The starting design was a 66-residue minibinder modelled against the UPF0611 protein FAM169A from Ponerini, possibly a single domain of it.

Target sequence: MLCPRCAWCVRTAVTRLDLRTLLVQSDVQRIDCVDGDHFIGVTLNGQIIDVNDSYDAEDGWREVRTDRDKVLYYVLSQVVYPDMDAPRPERFESLYALAGELDVMLLRWQEGKAVGFYTVKFAGAEVPSMRERYRMPVVDTAYVRSEYRNRGFGTEILSDVIARFPNEDIGFSKPISNGMLRSGYS

Starting binder sequence: MSEKKFLDALAIMNNALQELLRDSDENLYIRRTRDEDDGTTTFSIFAYNDDDDDDDVNVASASYKD

A model of the two together, with the target as the first chain:
Amino acid sequence: MLCPRCAWCVRTAVTRLDLRTLLVQSDVQRIDCVDGDHFIGVTLNGQIIDVNDSYDAEDGWREVRTDRDKVLYYVLSQVVYPDMDAPRPERFESLYALAGELDVMLLRWQEGKAVGFYTVKFAGAEVPSMRERYRMPVVDTAYVRSEYRNRGFGTEILSDVIARFPNEDIGFSKPISNGMLRSGYS
Amino acid sequence: MSEKKFLDALAIMNNALQELLRDSDENLYIRRTRDEDDGTTTFSIFAYNDDDDDDDVNVASASYKD
Repeated sequence: MLCPRCAWCVRTAVTRLDLRTLLVQSDVQRIDCVDGDHFIGVTLNGQIIDVNDSYDAEDGWREVRTDRDKVLYYVLSQVVYPDMDAPRPERFESLYALAGELDVMLLRWQEGKAVGFYTVKFAGAEVPSMRERYRMPVVDTAYVRSEYRNRGFGTEILSDVIARFPNEDIGFSKPISNGMLRSGYS
Repeated sequence: MSEKKFLDALAIMNNALQELLRDSDENLYIRRTRDEDDGTTTFSIFAYNDDDDDDDVNVASASYKD
């Protein structure tokens, strides 16, 4: 995989990703540009997975179930969000940890492209670093890619999660990305 | 039910949620309630109050009727 940012990329680093917490047993490799110190791509069993490609998926917020979609979620949450929409501490934003094994992961599909994600921890899930458990389902992370904002996809998260948990209170933990909060940057 | 009224109320609640999340680090939750007698559905946002035995604080709401 050639670096899309460097006119001349002579060194790449390949790292095998441990995505067992997402229940991915397949071979997942991450490729980085050493010379430019940036992300190039990810492979799943040798096949390139790219957030800019179109895949066979219906539009809407869809639960993540396949290894391919878990890899797309990884790239959106661990690469695209940090690089493109760097968290602003003055807005109480920070980087996201990957979803836990029992968490629900959803991708927003638009014309075959994965354009956003959100995750939910169930009621009874352990609160990280504490001896407590969530008393309700909690939207833990949420993100819509900057080039797909102002199309209502972030607003859909509230209606989508309410439809999935119709008889429960629904929590929202910090931090939450700007993509969920409102259209546009100030 | 009018799906439009439901979505309009959620848009109001989403805007309120965005403002509240941006302006503080408090934990928030949303509750949907329905009064079957008059057909009113209300969405409420609460701020969790874990420092006291007091009730959680309702910080925003929106309602619609069928």

The binder's first strand paired with a target strand, through backbone hydrogen bonds from Leu28 to the target's Phe172 and from Ile30 to its Ile170. The binder's first helix lay against the target helix bearing Thr155, Leu158 and Ile162. Two salt bridges joined binder Arg31 to target Asp169 and binder Asp56 to target Arg135. Throughout, residues numbered above 66 are the target's and the rest are the binder's. All structures and effects on binding were computed predictions, presumably reasonable but never measured.

## Variant 1

With p.Asn14Phe, p.Ser24Ala and p.Asp56Tyr, predicted affinity was much lower than for the starting design. The pose shifted, and position 14 left the target's Thr155 for the hydrophobic Leu158 and Phe172. Ala24 kept the backbone hydrogen bond to Lys174. Uncharged Tyr56 lost the Arg135 salt bridge and found no stable replacement, a plausible cost.

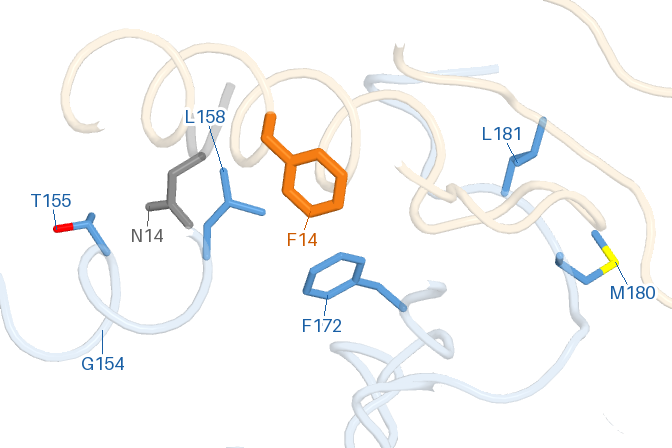
The p.Asn14Phe swap near target Thr155, Leu158 and Phe172, with the old side chain gray, the new one orange and target residues blue. Each close-up shows one of several predicted models, with close polar atoms joined by dashes; some don't hold up in repeat predictions, and the text doesn't count them.

## Variant 2

The swaps p.Asn14Phe, p.Asn27Leu and p.Asp50Trp were predicted to improve binding over the starting design. In a shifted pose, Phe14 met the target's Phe172. Leu27 nestled against Tyr134, Val138 and Phe172, where asparagine had made only glancing contact. Trp50 covered Val127, Met130, Glu132 and Tyr134, whereas aspartate had held nothing steadily. Burying more nonpolar surface probably helped, though no single swap could be credited. All three were carried forward in what became the current lead.

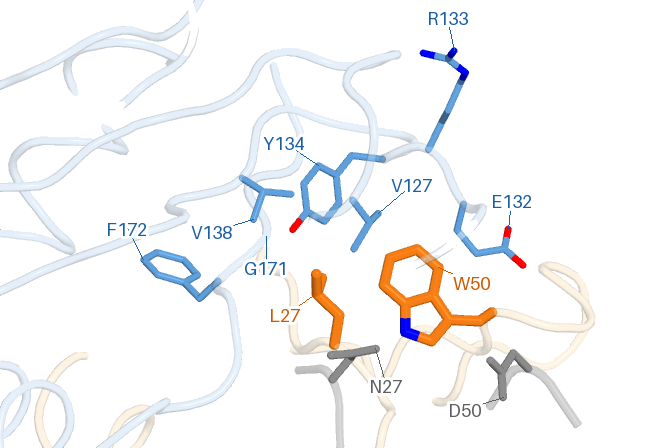
The p.Asn27Leu and p.Asp50Trp swaps with target Val127, Glu132, Tyr134, Val138 and Phe172.

## Variant 3

Combining p.Leu7Phe, p.Gln18Leu and p.Ser24Phe made the modelled interaction weaker than in the current lead. Helix residue 18 traded a hydrogen bond to the target's Ser173 backbone for contact with Ser177 and Leu181. Phe7 still touched Ser159, and Phe24 gained a backbone bond to Lys174. Leucine's side chain cannot hydrogen-bond, which may have mattered, as may Asn15's lost bond to Gly184.

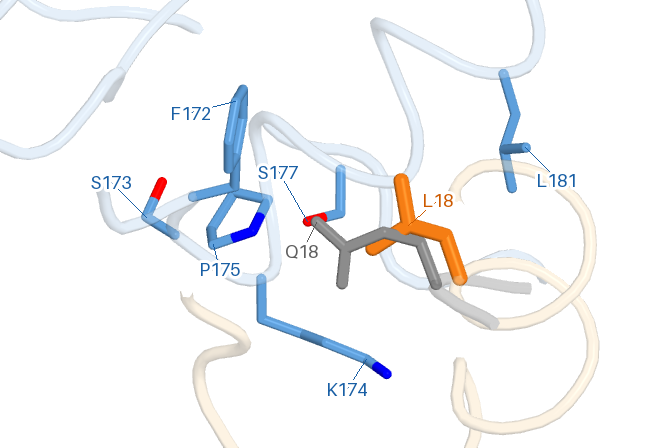
The p.Gln18Leu swap beside target Ser173, Pro175, Ser177 and Leu181.

## Variant 4

After p.Leu21Lys, p.Ile30Leu and p.Asp55Lys, predicted affinity was essentially unchanged. Lys21 preserved the bond to the target's Lys174, which ran through the backbone. Leu30 reproduced isoleucine's strand pairing and its contacts with Leu158 and Phe172, as suited a similarly sized hydrophobic residue. Loop position 55 stayed unengaged. The current lead was retained.

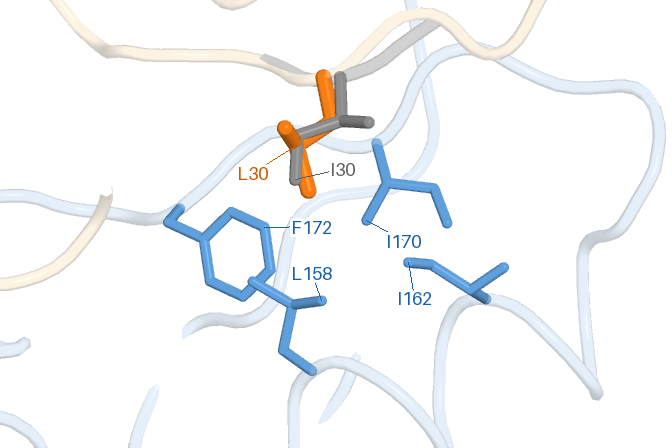
The p.Ile30Leu swap among target Leu158, Ile162, Ile170 and Phe172.

## Variant 5

The variant carrying p.Ala11Leu, p.Leu27Tyr and p.Asp56Tyr was inferior by the score. The pose moved, and Tyr27 lay against the target's Lys174 instead of Tyr134, Val138 and Phe172, perhaps being too bulky for leucine's niche. In the helix, Leu11 kept Thr155 but lost Leu158. Tyr56 again gave up the Arg135 salt bridge.

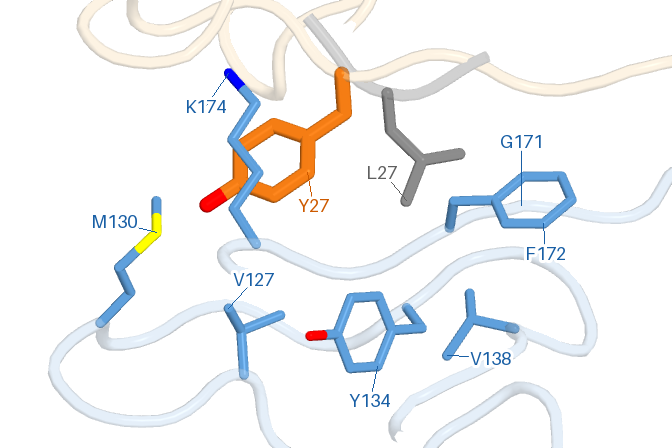
The p.Leu27Tyr swap with target Tyr134, Val138, Phe172 and Lys174.

## Variant 6

The modelled interface improved with p.Leu21Lys, p.Ser24Thr and p.Tyr48Asn. Thr24 hydrogen-bonded to the target's Lys174, which serine had only grazed, while Lys21 maintained its backbone bond there. On the second strand, Asn48 surrendered tyrosine's hydrogen bond and packing with Arg135, and Leu27 lost touch with Phe172. The new loop bond may have helped, but the contacts did not fully explain the gain. This variant became the current lead, with all three swaps kept.

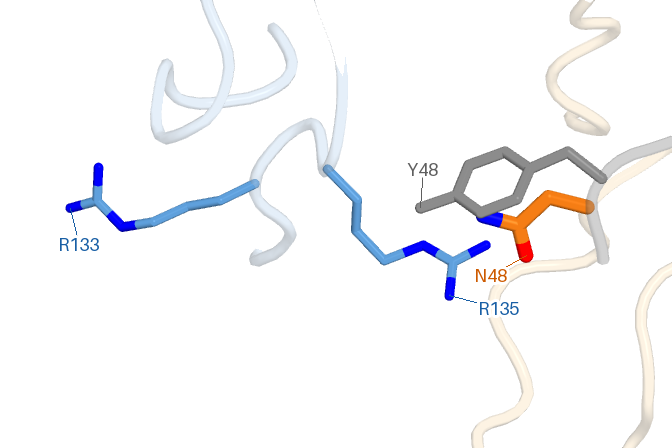
The p.Tyr48Asn swap near target Arg133 and Arg135.

## Variant 7

Together, p.Tyr29Ile, p.Ile30Leu and p.Asp53Pro were predicted to impair binding. Ile29 retained the target's Met136 and Asp169, Leu30 added Ile162, and the previously unengaged position 53 reached Arg135. However, Thr24 and Glu26 lost their hydrogen bonds to Lys174, and Gln18 its bond to the Phe172 backbone. These indirect losses may have outweighed the added packing.

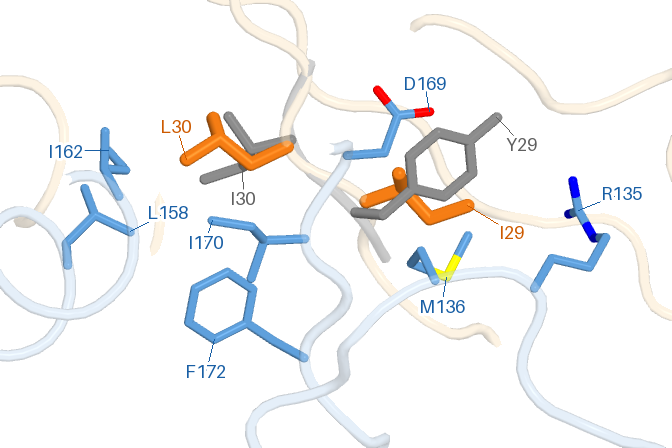
The p.Ile30Leu and p.Tyr29Ile swaps with target Met136, Leu158, Ile162 and Asp169.

## Variant 8

The helix swaps p.Leu10Tyr, p.Ile12Asn and p.Phe14Ala left the modelled interaction far weaker. Tyr10 remained on the target's Leu158, and Asn12 hydrogen-bonded to Tyr185, which isoleucine had merely brushed. Ala14, though, was too short to reach Phe172, and Ala11 came away from Thr155 and Leu158. One polar bond apparently could not offset the lost packing.

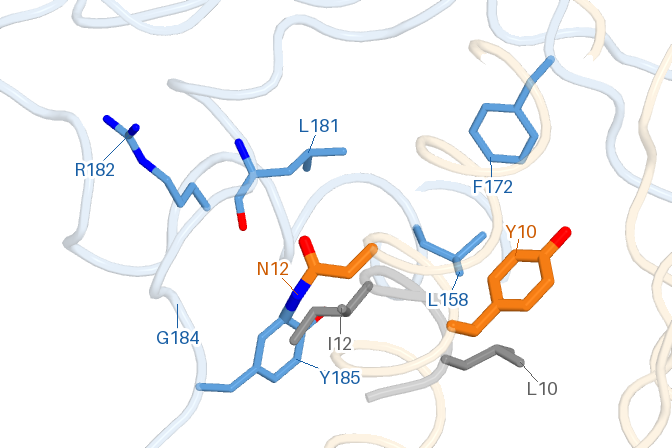
The p.Ile12Asn and p.Leu10Tyr swaps near target Leu158, Leu181 and Tyr185.

## Variant 9

With p.Gln18Glu, p.Asp23Gln and p.Ile30Gln, the design was greatly inferior by the score. It could not be placed reliably on the target, so its contacts were unknown. Previously, Ile30 had rested on Leu158, Gln18 had bonded to the Phe172 backbone, and Asp23 had skimmed Phe92. Glutamine would suit the hydrophobic site at 30 poorly, and glutamate lacks the amide that can donate a bond to a backbone carbonyl; either could have contributed.

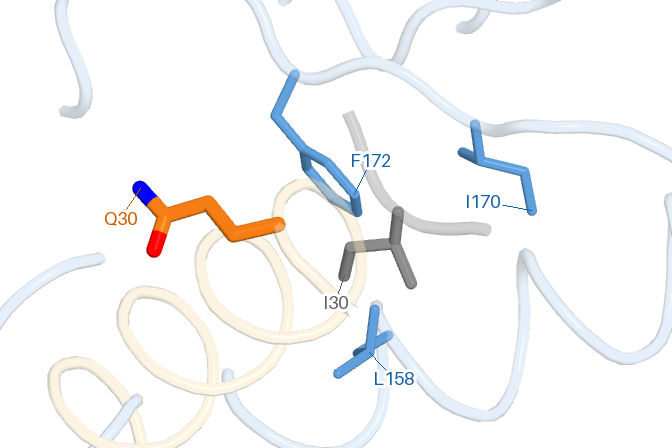
The p.Ile30Gln swap, laid onto the earlier design's pose, with target Leu158, Ile170 and Phe172.

## Variant 10

Introducing p.Phe14Trp, p.Leu28Met and p.Phe43Leu made the modelled interface deteriorate sharply. Met28 preserved the strand pairing, and Trp14 reached the target's Leu181 as well as Phe172. But the pose shifted and Ala11 lost its contacts, possibly because the larger ring displaced the helix. The smaller Leu43 also no longer reached Ile162 from the second strand.

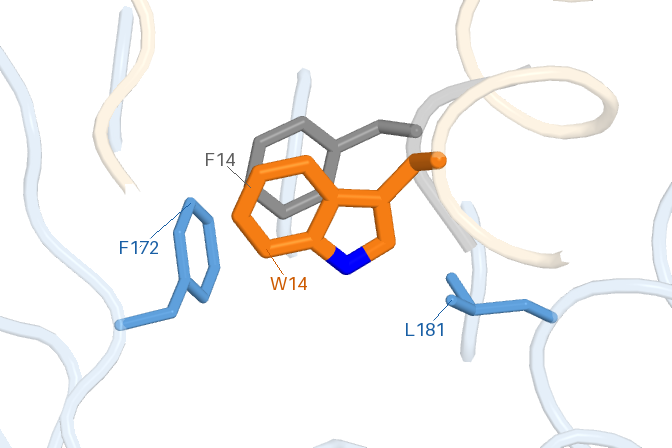
The p.Phe14Trp swap beside target Phe172 and Leu181.

## Variant 11

Predicted affinity was far lower with p.Asp8Leu, p.Lys21Tyr and p.Tyr29Met. Position 8 still only brushed the target's Thr155, and Tyr21 kept the backbone bond to Lys174. Met29 held Met136 but exchanged Asp169 for Gly171. Indirect changes may have counted for more: Ala11 left the target helix, Leu27 left Val138, and Asp51 approached the like-charged Glu132.

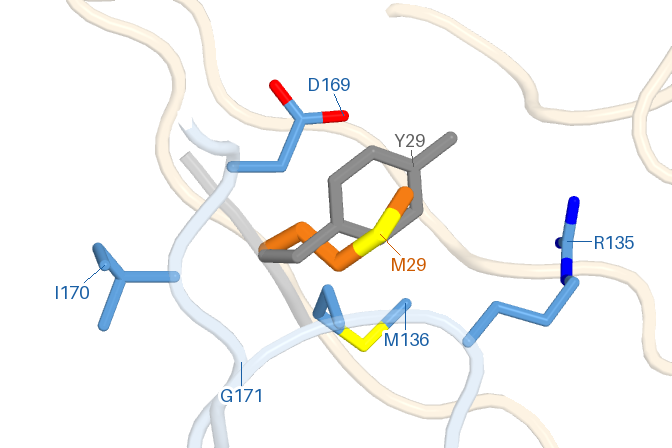
The p.Tyr29Met swap with target Met136, Asp169 and Gly171.

## Variant 12

The set p.Gln18Tyr, p.Leu28Arg and p.Tyr29Gly was predicted to impair binding severely. Tyr18 spread along the target from Phe172 to Pro175, and Arg28 kept the backbone pairing. Gly29 lost tyrosine's contacts with Met136 and Asp169, while Thr24 and Glu26 released Lys174. Glycine has no side chain and favors strands poorly, so it may have loosened this edge.

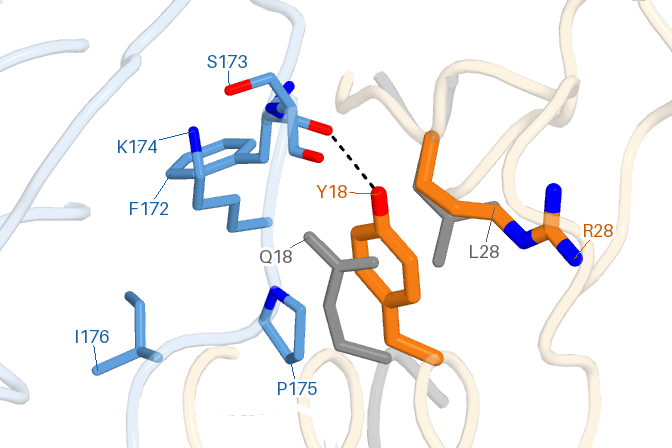
The p.Gln18Tyr and p.Leu28Arg swaps along target Phe172, Ser173, Lys174 and Pro175.

## Variant 13

The modelled interaction got weaker with p.Lys21His, p.Glu26Asp and p.Tyr29His. Both His21 and Asp26 retained backbone bonds to the target's Lys174. His29 kept tyrosine's contacts with Met136 and Asp169 and added a hydrogen bond to the latter. The contacts did not account for the decline.

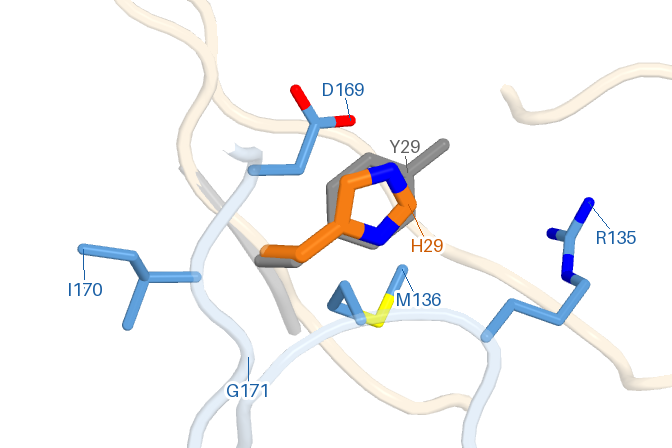
The p.Tyr29His swap near target Met136 and Asp169.

## Variant 14

Three conservative swaps, p.Leu10Ile, p.Phe14Tyr and p.Asp25Glu, gave much lower predicted affinity. Ile10 stayed on the target's Leu158, and position 25 remained at the fringe of Met130. Tyr14 kept its contact with Phe172 and added a hydrogen bond to that residue's backbone. Yet Ala11 lost Thr155 and Leu158, and Glu26 lost Lys174. Accommodating the hydroxyl may have unseated the helix.

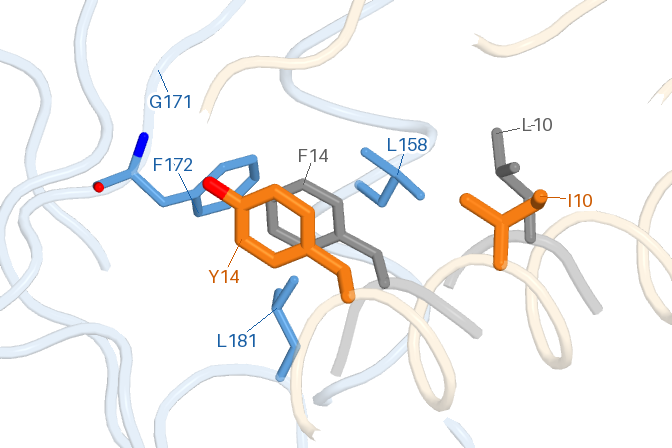
The p.Phe14Tyr and p.Leu10Ile swaps with target Leu158, Phe172 and Leu181.

## Variant 15

The loop swaps p.Arg22Lys, p.Glu26Asp and p.Asp56Tyr proved markedly inferior by the score. Lys22 leaned on the target's Phe92 as arginine had, but Asp26 lost the backbone bond to Lys174. Tyr56 forfeited the Arg135 salt bridge, and Asp53 formed one instead. That substitute, if it helped, was evidently not enough.

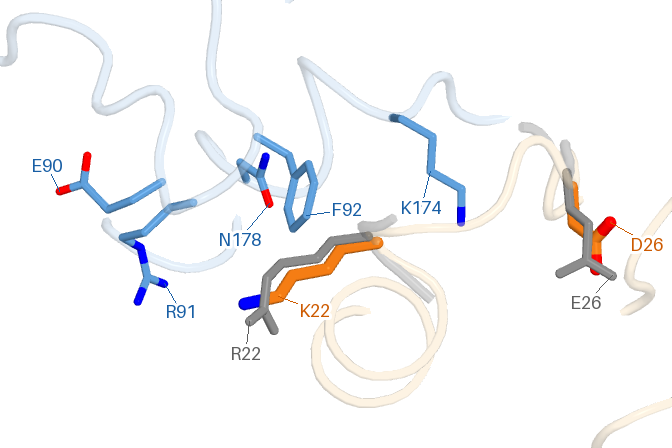
The p.Arg22Lys and p.Glu26Asp swaps near target Phe92 and Lys174.

## Variant 16

On adding p.Ile12Val, p.Phe14Trp and p.Asp25Gln, the modelled interface deteriorated. Positions 12 and 25 lost their faint contacts with the target's Tyr185 and Met130. In an altered pose, Trp14 left Phe172 for Gly154, Thr155, Ile157 and Leu158, while Leu7 and Ala11 lost contacts on that same helix. As in variant 10, tryptophan seemed too large for the existing arrangement.

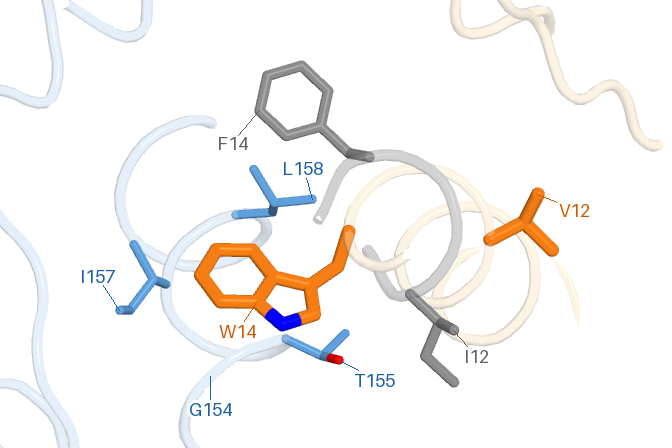
The p.Phe14Trp and p.Ile12Val swaps, with the old binder laid onto the new pose, near target Gly154, Thr155, Ile157 and Leu158.

## Variant 17

The swaps p.Asn48Gln, p.Trp50Thr and p.Asp56Trp were predicted to impair binding greatly. None of the new residues engaged the target steadily. Asn48 had contributed little contact, but Thr50 abandoned the broad patch from Val127 to Tyr134, and Trp56 broke the Arg135 salt bridge. Losing both anchors probably explained the drop.

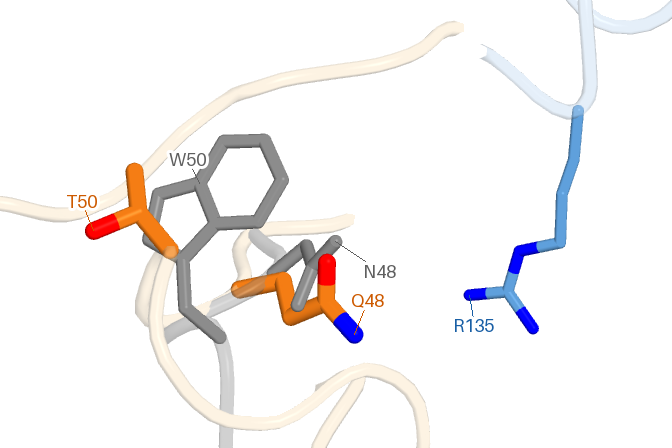
The p.Trp50Thr and p.Asn48Gln swaps, with the old binder laid onto the new pose, beside target Arg135.

## Final design and target preferences

Variant 6 was the best overall, with a confidently modelled interface and higher predicted affinity than the start. It carried p.Asn14Phe, p.Leu21Lys, p.Ser24Thr, p.Asn27Leu, p.Tyr48Asn and p.Asp50Trp.

Final binder sequence: MSEKKFLDALAIMFNALQELKRDTDELLYIRRTRDEDDGTTTFSIFANNWDDDDDDVNVASASYKD

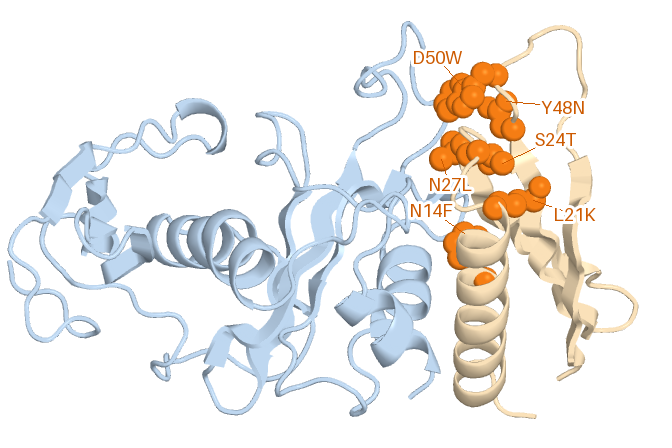
The whole final complex, with the target pale blue, the binder pale orange and side chains that differ from the start as orange spheres.

Because swaps came in groups, individual preferences remained inferences. The predictions favored a binder strand paired through positions 28 and 30 with the target's Phe172 and Ile170, with isoleucine or leucine at 30 against Leu158, tyrosine at 29 over Met136, and Arg31 beside Asp169. They favored a closely seated helix, with Leu7, Leu10 and a small Ala11 on the target helix and Phe14 on Phe172, supported by Phe43 on Ile162. Leu27 and Trp50 suited the largely nonpolar surface around Tyr134. Polar anchors came from Gln18 at the Phe172 backbone, positions 21, 24 and 26 at Lys174, and an acidic residue at 56 facing Arg135.

The predictions disfavored variants with alanine, tyrosine or tryptophan replacing Phe14, glycine at 29, glutamine at 30, threonine replacing Trp50, or an aromatic residue at 56. Extra local contacts tended not to pay when the helix packing or the bonds to Lys174 were lost.